Scientist: The target is FdhD, the formate dehydrogenase accessory sulfurtransferase from Pseudomonas.

Target sequence: GLFDALAQALPPAEHLQGLRERIEQAQHMARSSGALHAALYFDEQGEVRLCQEDIGRHNALDKLIGALLQAGIDGSQGFTVVTSRCSLELIHKAVRARLGTLVSLSAPTALTVQWANKHRLNLIHVPHRSAPRIYSPV

Starting binder sequence: SEEEDAEKEAIVEKFFAIFHKLDDANLTFEQYADVLTYEVGQVATKKMKEFAYLVVKDQVEDWFDDDDEDAKQAYFKYLKNFVDSS

Computed backbone of the complex, before any changes:
């Protein structure tokens, strides 16, 4: 069914190095105002392939999911980054879109971690000044 | 349990739909709170009301993240007490 659990290997640690700078560069190339939320897709080689921006955080992710479909990219490979707060709704959208790994720049809540684990969505937080933390799988 | 998981999924879907419907209506926070409290009250069991409270809190913080922090915290306290007393 639509909610079948996805199992993806975690991205290699080197694909998460310098992630904030790579996000900034991708948004700069899109000529963003700097006030927009972004959702980005990084492929299996750790390279950014898509960067979608919107004033609304949910819209940015919806745009990314649409762009993945239009490009024929399998979102269960690679990883998706959101620059906004990692809300339950964003987790739910990622699960329904069959994304394999979601990377958040903000700490997830206990509720979002429980939901990601239940649906076998990899969930990683990349803090500003410390090592990435894996919240799913646990 | 599978039944419990199905109940939680239904609650999540219900409250997401409510939030999107209310956003289309351009309601104030207080109007949202009234509708959300009523809908939490309709959840069948106290255990599932407790889960619904967590979903509502997450949604309110998501959709109203930049203002009325005192009002949001007062509402969360009110809703928690509402659930605890049910």
């Amino acid at each position: 069914g639509l909610f079948d659990a996805l199992a993806q290997a975690l991205p290699p640690a080197e694909h998460l190095q310098g992630l904030r700078e790579r996000i900034e560069q991708a948004q700069h190339m899109a000529r963003s105002s700097g006030a927009l939320h972004a959702a980005l897709y990084f492929d299996e080689q750790g390279e950014v392939r898509l960067c979608q921006e919107d004033i609304g955080r949910h819209n940015a992710l919806d745009k990314l999911i649409g762009a993945l479909l239009q490009a024929g990219i399998d979102g269960s490979q690679g990883f998706t980054v959101v620059t906004s707060r990692c809300s339950l709704e964003l987790i739910h959208k990622a699960v329904r879109a069959r994304l394999g790994t979601l990377v958040s720049l903000s700490a997830p809540t206990a509720l979002t971690v429980q939901w990601a684990n239940k649906h076998r969505l990899n969930l990683i937080h990349v803090p500003h000044r410390s090592a990435p933390r894996i919240y799913s799988p646990v | 349990s599978e039944e419990e998981d199905a109940e939680k999924e239904a609650i999540v879907e219900k409250f997401f739909a409510i939030f999107h419907k209310l956003d289309d209506a351009n309601l104030t926070f207080e109007q949202y709170a009234d509708v959300l409290t009523y809908e939490v009250g309709q959840v069948a069991t106290k255990k599932m009301k407790e889960f619904a409270y967590l979903v509502v809190k997450d949604q309110v913080e998501d959709w109203f993240d930049d203002d009325d922090e005192d009002a949001k915290q007062a509402y969360f306290k009110y809703l928690k007490n509402f659930v605890d007393s049910s």

Colleague: All the structures and outcomes here are computed predictions of the binding interface, not measurements.

Scientist: What happens when the binder's Tyr75 goes to Phe?

Colleague: That is a predicted loss, so the starting design remains the current lead. Tyr75, in helix 4, has no steady contact with the target, yet removing its hydroxyl leaves the binder without a reliable placement. The contacts don't explain why.

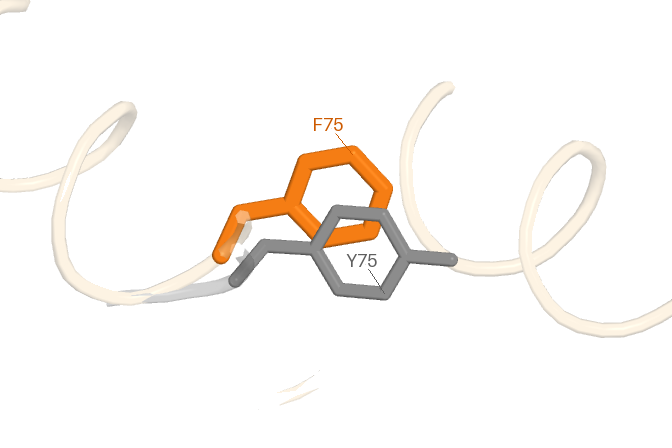
Tyr75 to Phe, with no target residue close enough to draw; close-ups show the old side chain in gray, the new in orange and target residues in blue. These views use one predicted model apiece and draw its polar contacts as dashes; the description keeps to bonds found in a majority of the models.

Scientist: What about Asp5 to Lys together with Phe51 to Val?

Colleague: The pair comes out far behind in the prediction. Asp5, in helix 1, forms a salt bridge with the target's Lys118, while Phe51, in helix 3, rests against the target's Leu111. The variant has no dependable binding pose. Charge repulsion and lost hydrophobic bulk are both plausible causes, but their effects can't be separated.

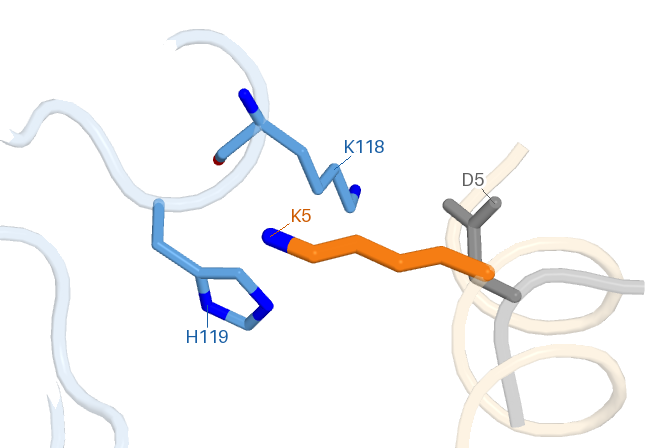
Asp5 to Lys near target Lys118 and His119, with the variant laid onto the earlier design's pose.

Scientist: And Lys8 to Glu with Phe16 to Ile?

Colleague: Together they give a predicted gain and become the current lead. Both sit in helix 1. Lys8 only grazes the target's Trp115, whereas Glu8 lies against it and forms a salt bridge with Lys118. Ile16 keeps the phenylalanine's contacts with target Glu89 and His92 but gives up Leu88.

Elsewhere, binder Asp58 trades its side-on contact with target Leu88 for a hydrogen bond to Thr109, Glu13 loses its salt bridge to target Arg96, and Phe51 leaves target Leu111. The new charge pair may help, though neither edit is tested alone.

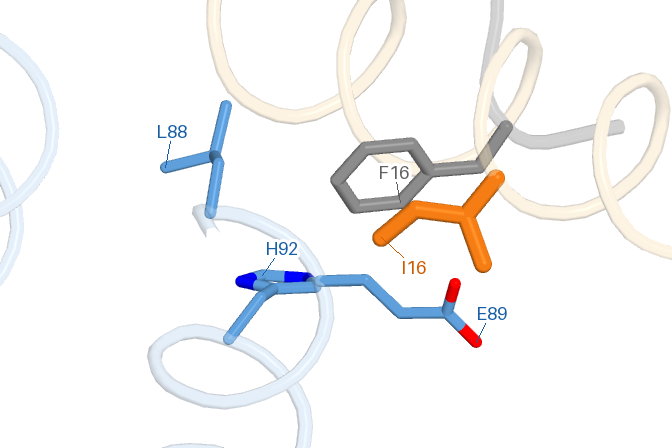
Phe16 to Ile, with target Leu88, Glu89 and His92.

Scientist: How does Trp63 to Thr fare?

Colleague: It is computed to be favorable and is carried forward. This helix 3 tryptophan touches the target's His58 in the starting design, but has no steady contact in the current lead, and neither does threonine. Binder Glu13 regains its salt bridge with target Arg96, while Asp62 loses a contact with target Arg85. Any benefit seems indirect.

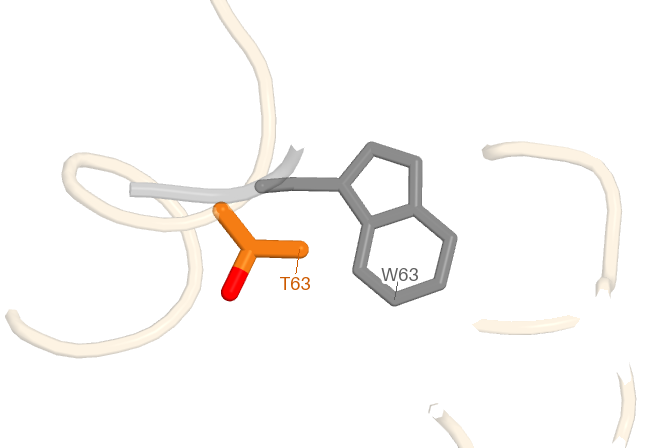
Trp63 to Thr, with no target residue close enough to draw.

Scientist: Suppose Glu9 goes to Leu and Leu27 to Lys.

Colleague: That variant comes out ahead in the prediction and becomes the current lead. In helix 1, Glu9 lies against the target's Trp115 and His119, while Leu9 reaches Leu2 and Phe3, a greasy loop patch that should suit it. Binder position 27, in a loop, makes no steady contact either way. Binder Asp62 also recovers hydrogen bonds to target Arg57, His58 and Ser87. Leu9 is the easier explanation, but the credit belongs to the pair.

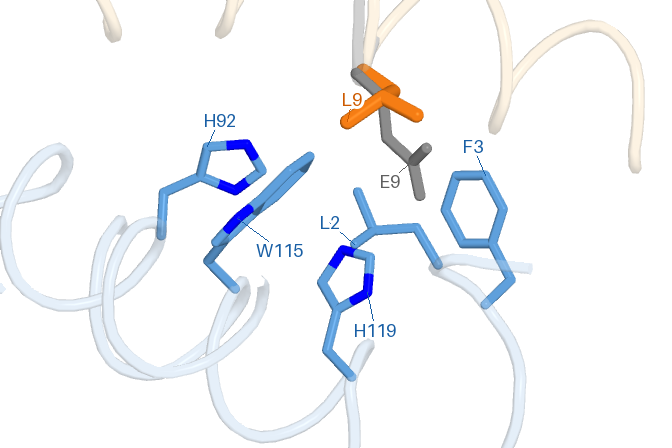
Glu9 to Leu, with target Leu2, Phe3, His92, Trp115 and His119.

Scientist: What does Asp62 to Leu do?

Colleague: It brings a large predicted loss and is dropped. Asp62, in helix 3, forms a salt bridge and a backbone hydrogen bond with the target's Arg57, plus hydrogen bonds with His58 and Ser87. Leucine merely leans against Arg85 and Ser87. It removes a like-charge encounter with target Glu89, but that apparently can't make up for putting a hydrocarbon in such a polar site.

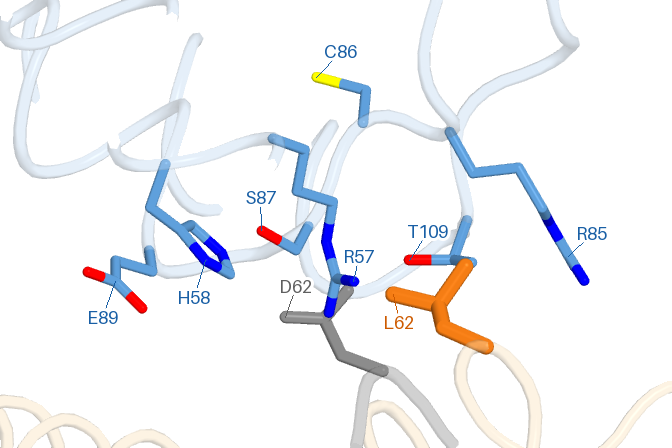
Asp62 to Leu, with target Arg57, His58, Arg85, Cys86, Ser87, Glu89 and Thr109.

Scientist: And Phe51 to Leu, by itself?

Colleague: That is computed to be strongly unfavorable, so Phe51 stays. In the current lead its ring rests against the target's Trp115, and leucine makes no steady contact. Hydrophobicity alone seems insufficient, and the ring's reach or flat face probably matters. That also fits the earlier variant containing valine here.

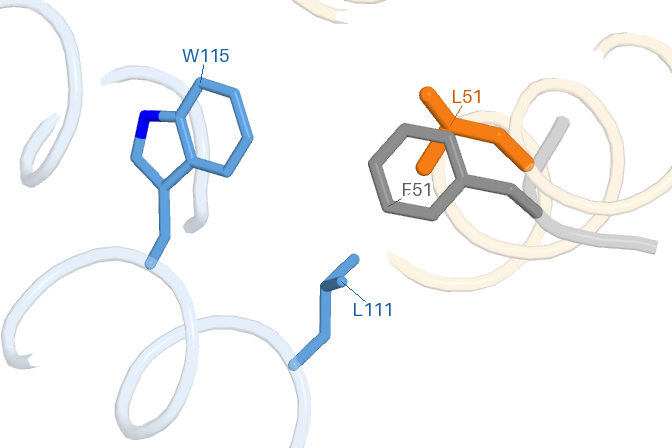
Phe51 to Leu, with target Leu111 and Trp115.

Scientist: How about Glu61 to Gln?

Colleague: It falls far behind in the prediction and isn't kept. Either side chain, in helix 3, only brushes the target's Arg85, and the variant even adds a backbone hydrogen bond between binder Asp58 and that arginine. The contacts don't account for the loss, though a negative charge near Arg85 may help at a distance.

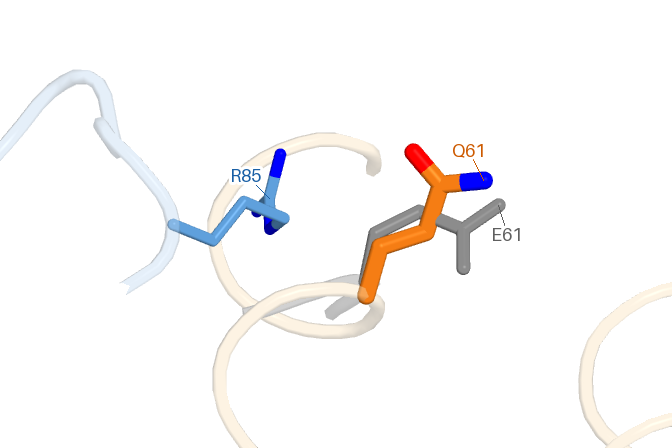
Glu61 to Gln, with target Arg85.

Scientist: What comes of Glu8 to Met?

Colleague: A large predicted loss, so Glu8 remains. The glutamate lies along the target's Trp115 and pairs with Lys118. Methionine could in principle cover the ring, but it can't supply the charge, and the model no longer places the binder with confidence.

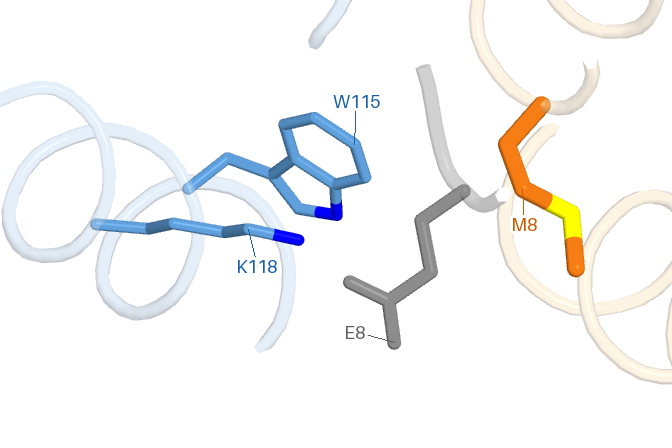
Glu8 to Met, with target Trp115 and Lys118.

Scientist: Take Asp5 to Phe along with His20 to Phe.

Colleague: The combination is computed to be strongly unfavorable and is set aside. In helix 1, Asp5 pairs with the target's Lys118, and His20 hydrogen-bonds to its Glu89. Phenylalanine can do neither job, and no trustworthy pose emerges. Either edit, or both, could be responsible.

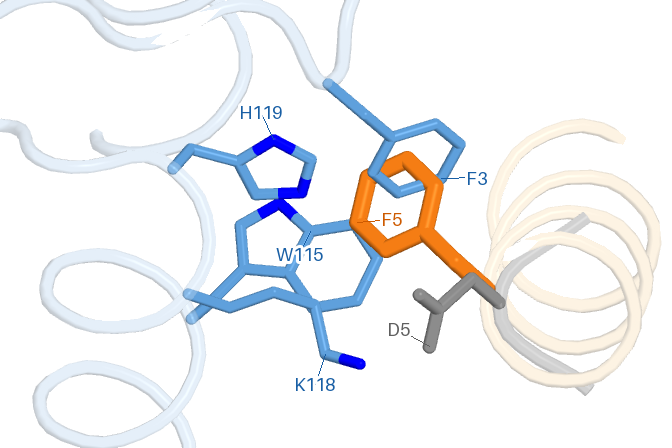
Asp5 to Phe near target Phe3, Trp115, Lys118 and His119, with the variant laid onto the earlier design's pose.

Scientist: What if Leu9 becomes Lys?

Colleague: The variant comes out far behind in the prediction, and Leu9 stays. Leucine nestles against the target's Leu2 and Phe3, whereas with lysine the binder's position is uncertain. That hydrophobic patch probably accommodates a charge poorly. Glutamate does allow a pose in earlier designs, so a positive charge may be especially unwelcome.

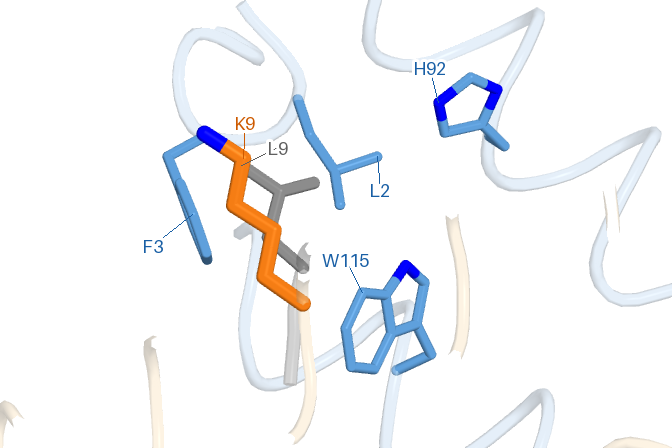
Leu9 to Lys, with target Leu2, Phe3, His92 and Trp115.

Scientist: And Glu61 to Lys?

Colleague: The predicted loss is large, and the current lead stands. Glu61 has only a glancing contact with the target's Arg85, yet reversing its charge leaves no reliable pose. Taken with the glutamine variant, this suggests that the negative charge matters even without a steady salt bridge.

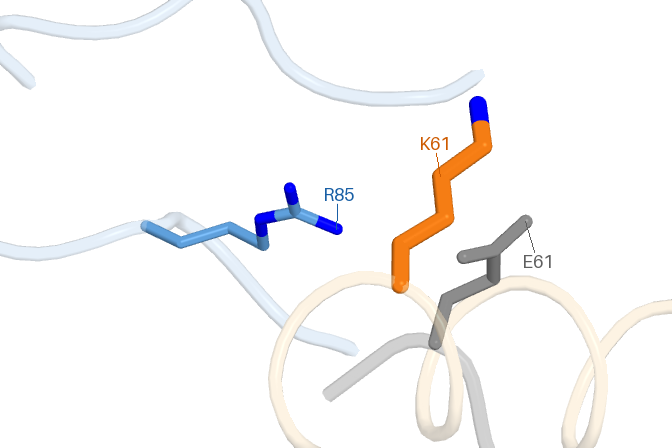
Glu61 to Lys near target Arg85, with the variant laid onto the earlier design's pose.

Scientist: Where does Glu8 to Ile land?

Colleague: Far behind in the prediction, so it is discarded. Like methionine, isoleucine can't reproduce the salt bridge to the target's Lys118, and the pose beside Trp115 becomes uncertain. The starting design holds a pose with lysine here, so the bridge isn't always required. The position may prefer polar side chains generally, with glutamate the best matched.

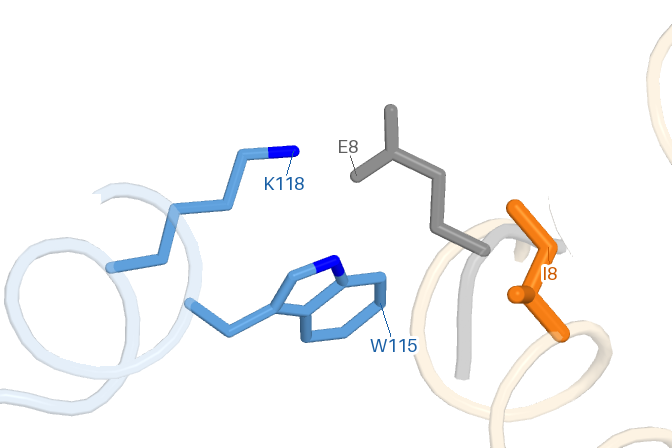
Glu8 to Ile, with target Trp115 and Lys118.

Scientist: What about Leu54 to Pro?

Colleague: That is computed to be strongly unfavorable and isn't carried forward. Leu54 only skims the target's Leu111, but with proline the binder finds no convincing placement. Proline lacks the backbone NH that a helix needs, so it probably distorts helix 3, which presents Phe51, Val55, Asp58 and Asp62 to the target.

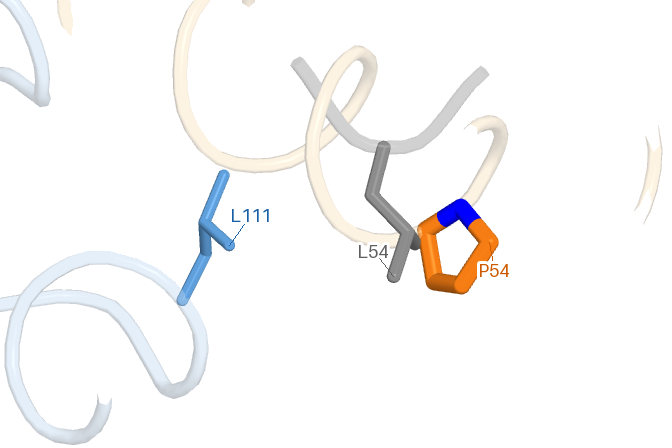
Leu54 to Pro near target Leu111, with the variant laid onto the earlier design's pose.

Scientist: How does Gln59 to Met turn out?

Colleague: It is a predicted gain and joins the current lead. Gln59, in helix 3, lightly touches the target's Leu88 and Glu89, and methionine just grazes Leu88. A nonpolar side chain may sit more comfortably beside that leucine, but such faint contacts don't establish the reason.

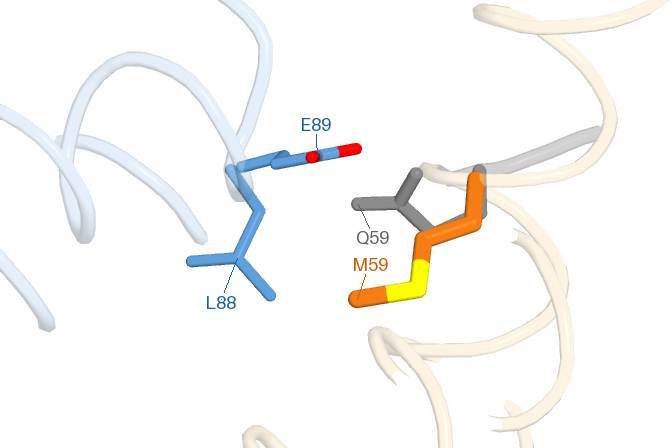
Gln59 to Met, with target Leu88 and Glu89.

Scientist: And Tyr32 to Ser with Asp62 to Asn?

Colleague: The pair comes out about level in the prediction, so the current lead is unchanged. Position 32, in helix 2, has no steady target contact before or after. Asn62 keeps the backbone hydrogen bond to the target's Arg57 and still rests against Ser87, but loses the salt bridge and the hydrogen bonds to His58 and Ser87.

Relief from the like charge of target Glu89 may compensate, as may a new contact between binder Leu54 and target Leu111. Compared with leucine, this suggests that polarity at position 62 matters more than charge, though the second edit clouds the comparison.

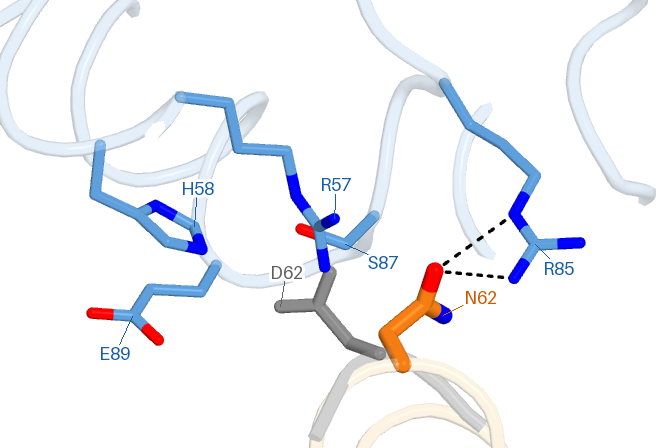
Asp62 to Asn, with target Arg57, His58, Arg85, Ser87 and Glu89.

Scientist: Which design is best overall?

Colleague: The one carrying Lys8 to Glu, Glu9 to Leu, Phe16 to Ile, Leu27 to Lys, Gln59 to Met and Trp63 to Thr. It comes out far ahead of the start in the prediction, with a confidently modelled interface.

Its sequence is: SEEEDAEELAIVEKFIAIFHKLDDANKTFEQYADVLTYEVGQVATKKMKEFAYLVVKDMVEDTFDDDDEDAKQAYFKYLKNFVDSS

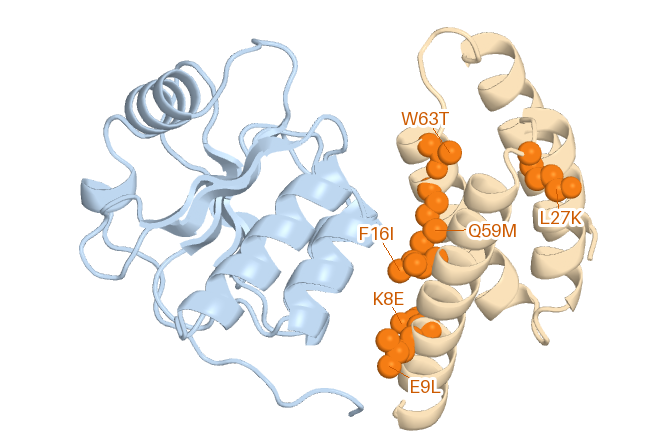
The whole final complex, with the target pale blue, the binder pale orange and side chains that differ from the start as orange spheres.

Scientist: So what does this target want from a binder?

Colleague: The predictions favor a hydrophobic center bordered by matched polar groups, presented by helices 1 and 3. The binder's Leu9 covers target Leu2, Phe3 and Trp115, and its aromatic Phe51 also meets Trp115. Binder Val12, Ile16 and Val55 fill in around target Leu88 and His92, with Met59 at the margin.

Around that center, they favor acidic residues at binder positions 5 and 8 facing target Lys118, at 61 near Arg85, and a small polar residue such as Asp at 62 facing Arg57, His58 and Ser87. Binder Glu13 engages target His92 and Arg96, His20 bonds to Glu89, and Asp58 bonds to the backbone of Leu88. Those roles, like those of Asp5 and the valines, rest on modelled contacts rather than isolated edits.

The predictions argue against hydrophobic residues at binder positions 8 and 62, lysine at 9, a smaller aliphatic side chain at 51, proline at 54, and removing the negative charge at 61. They also favor keeping Tyr75, even though it makes no steady contact with the target.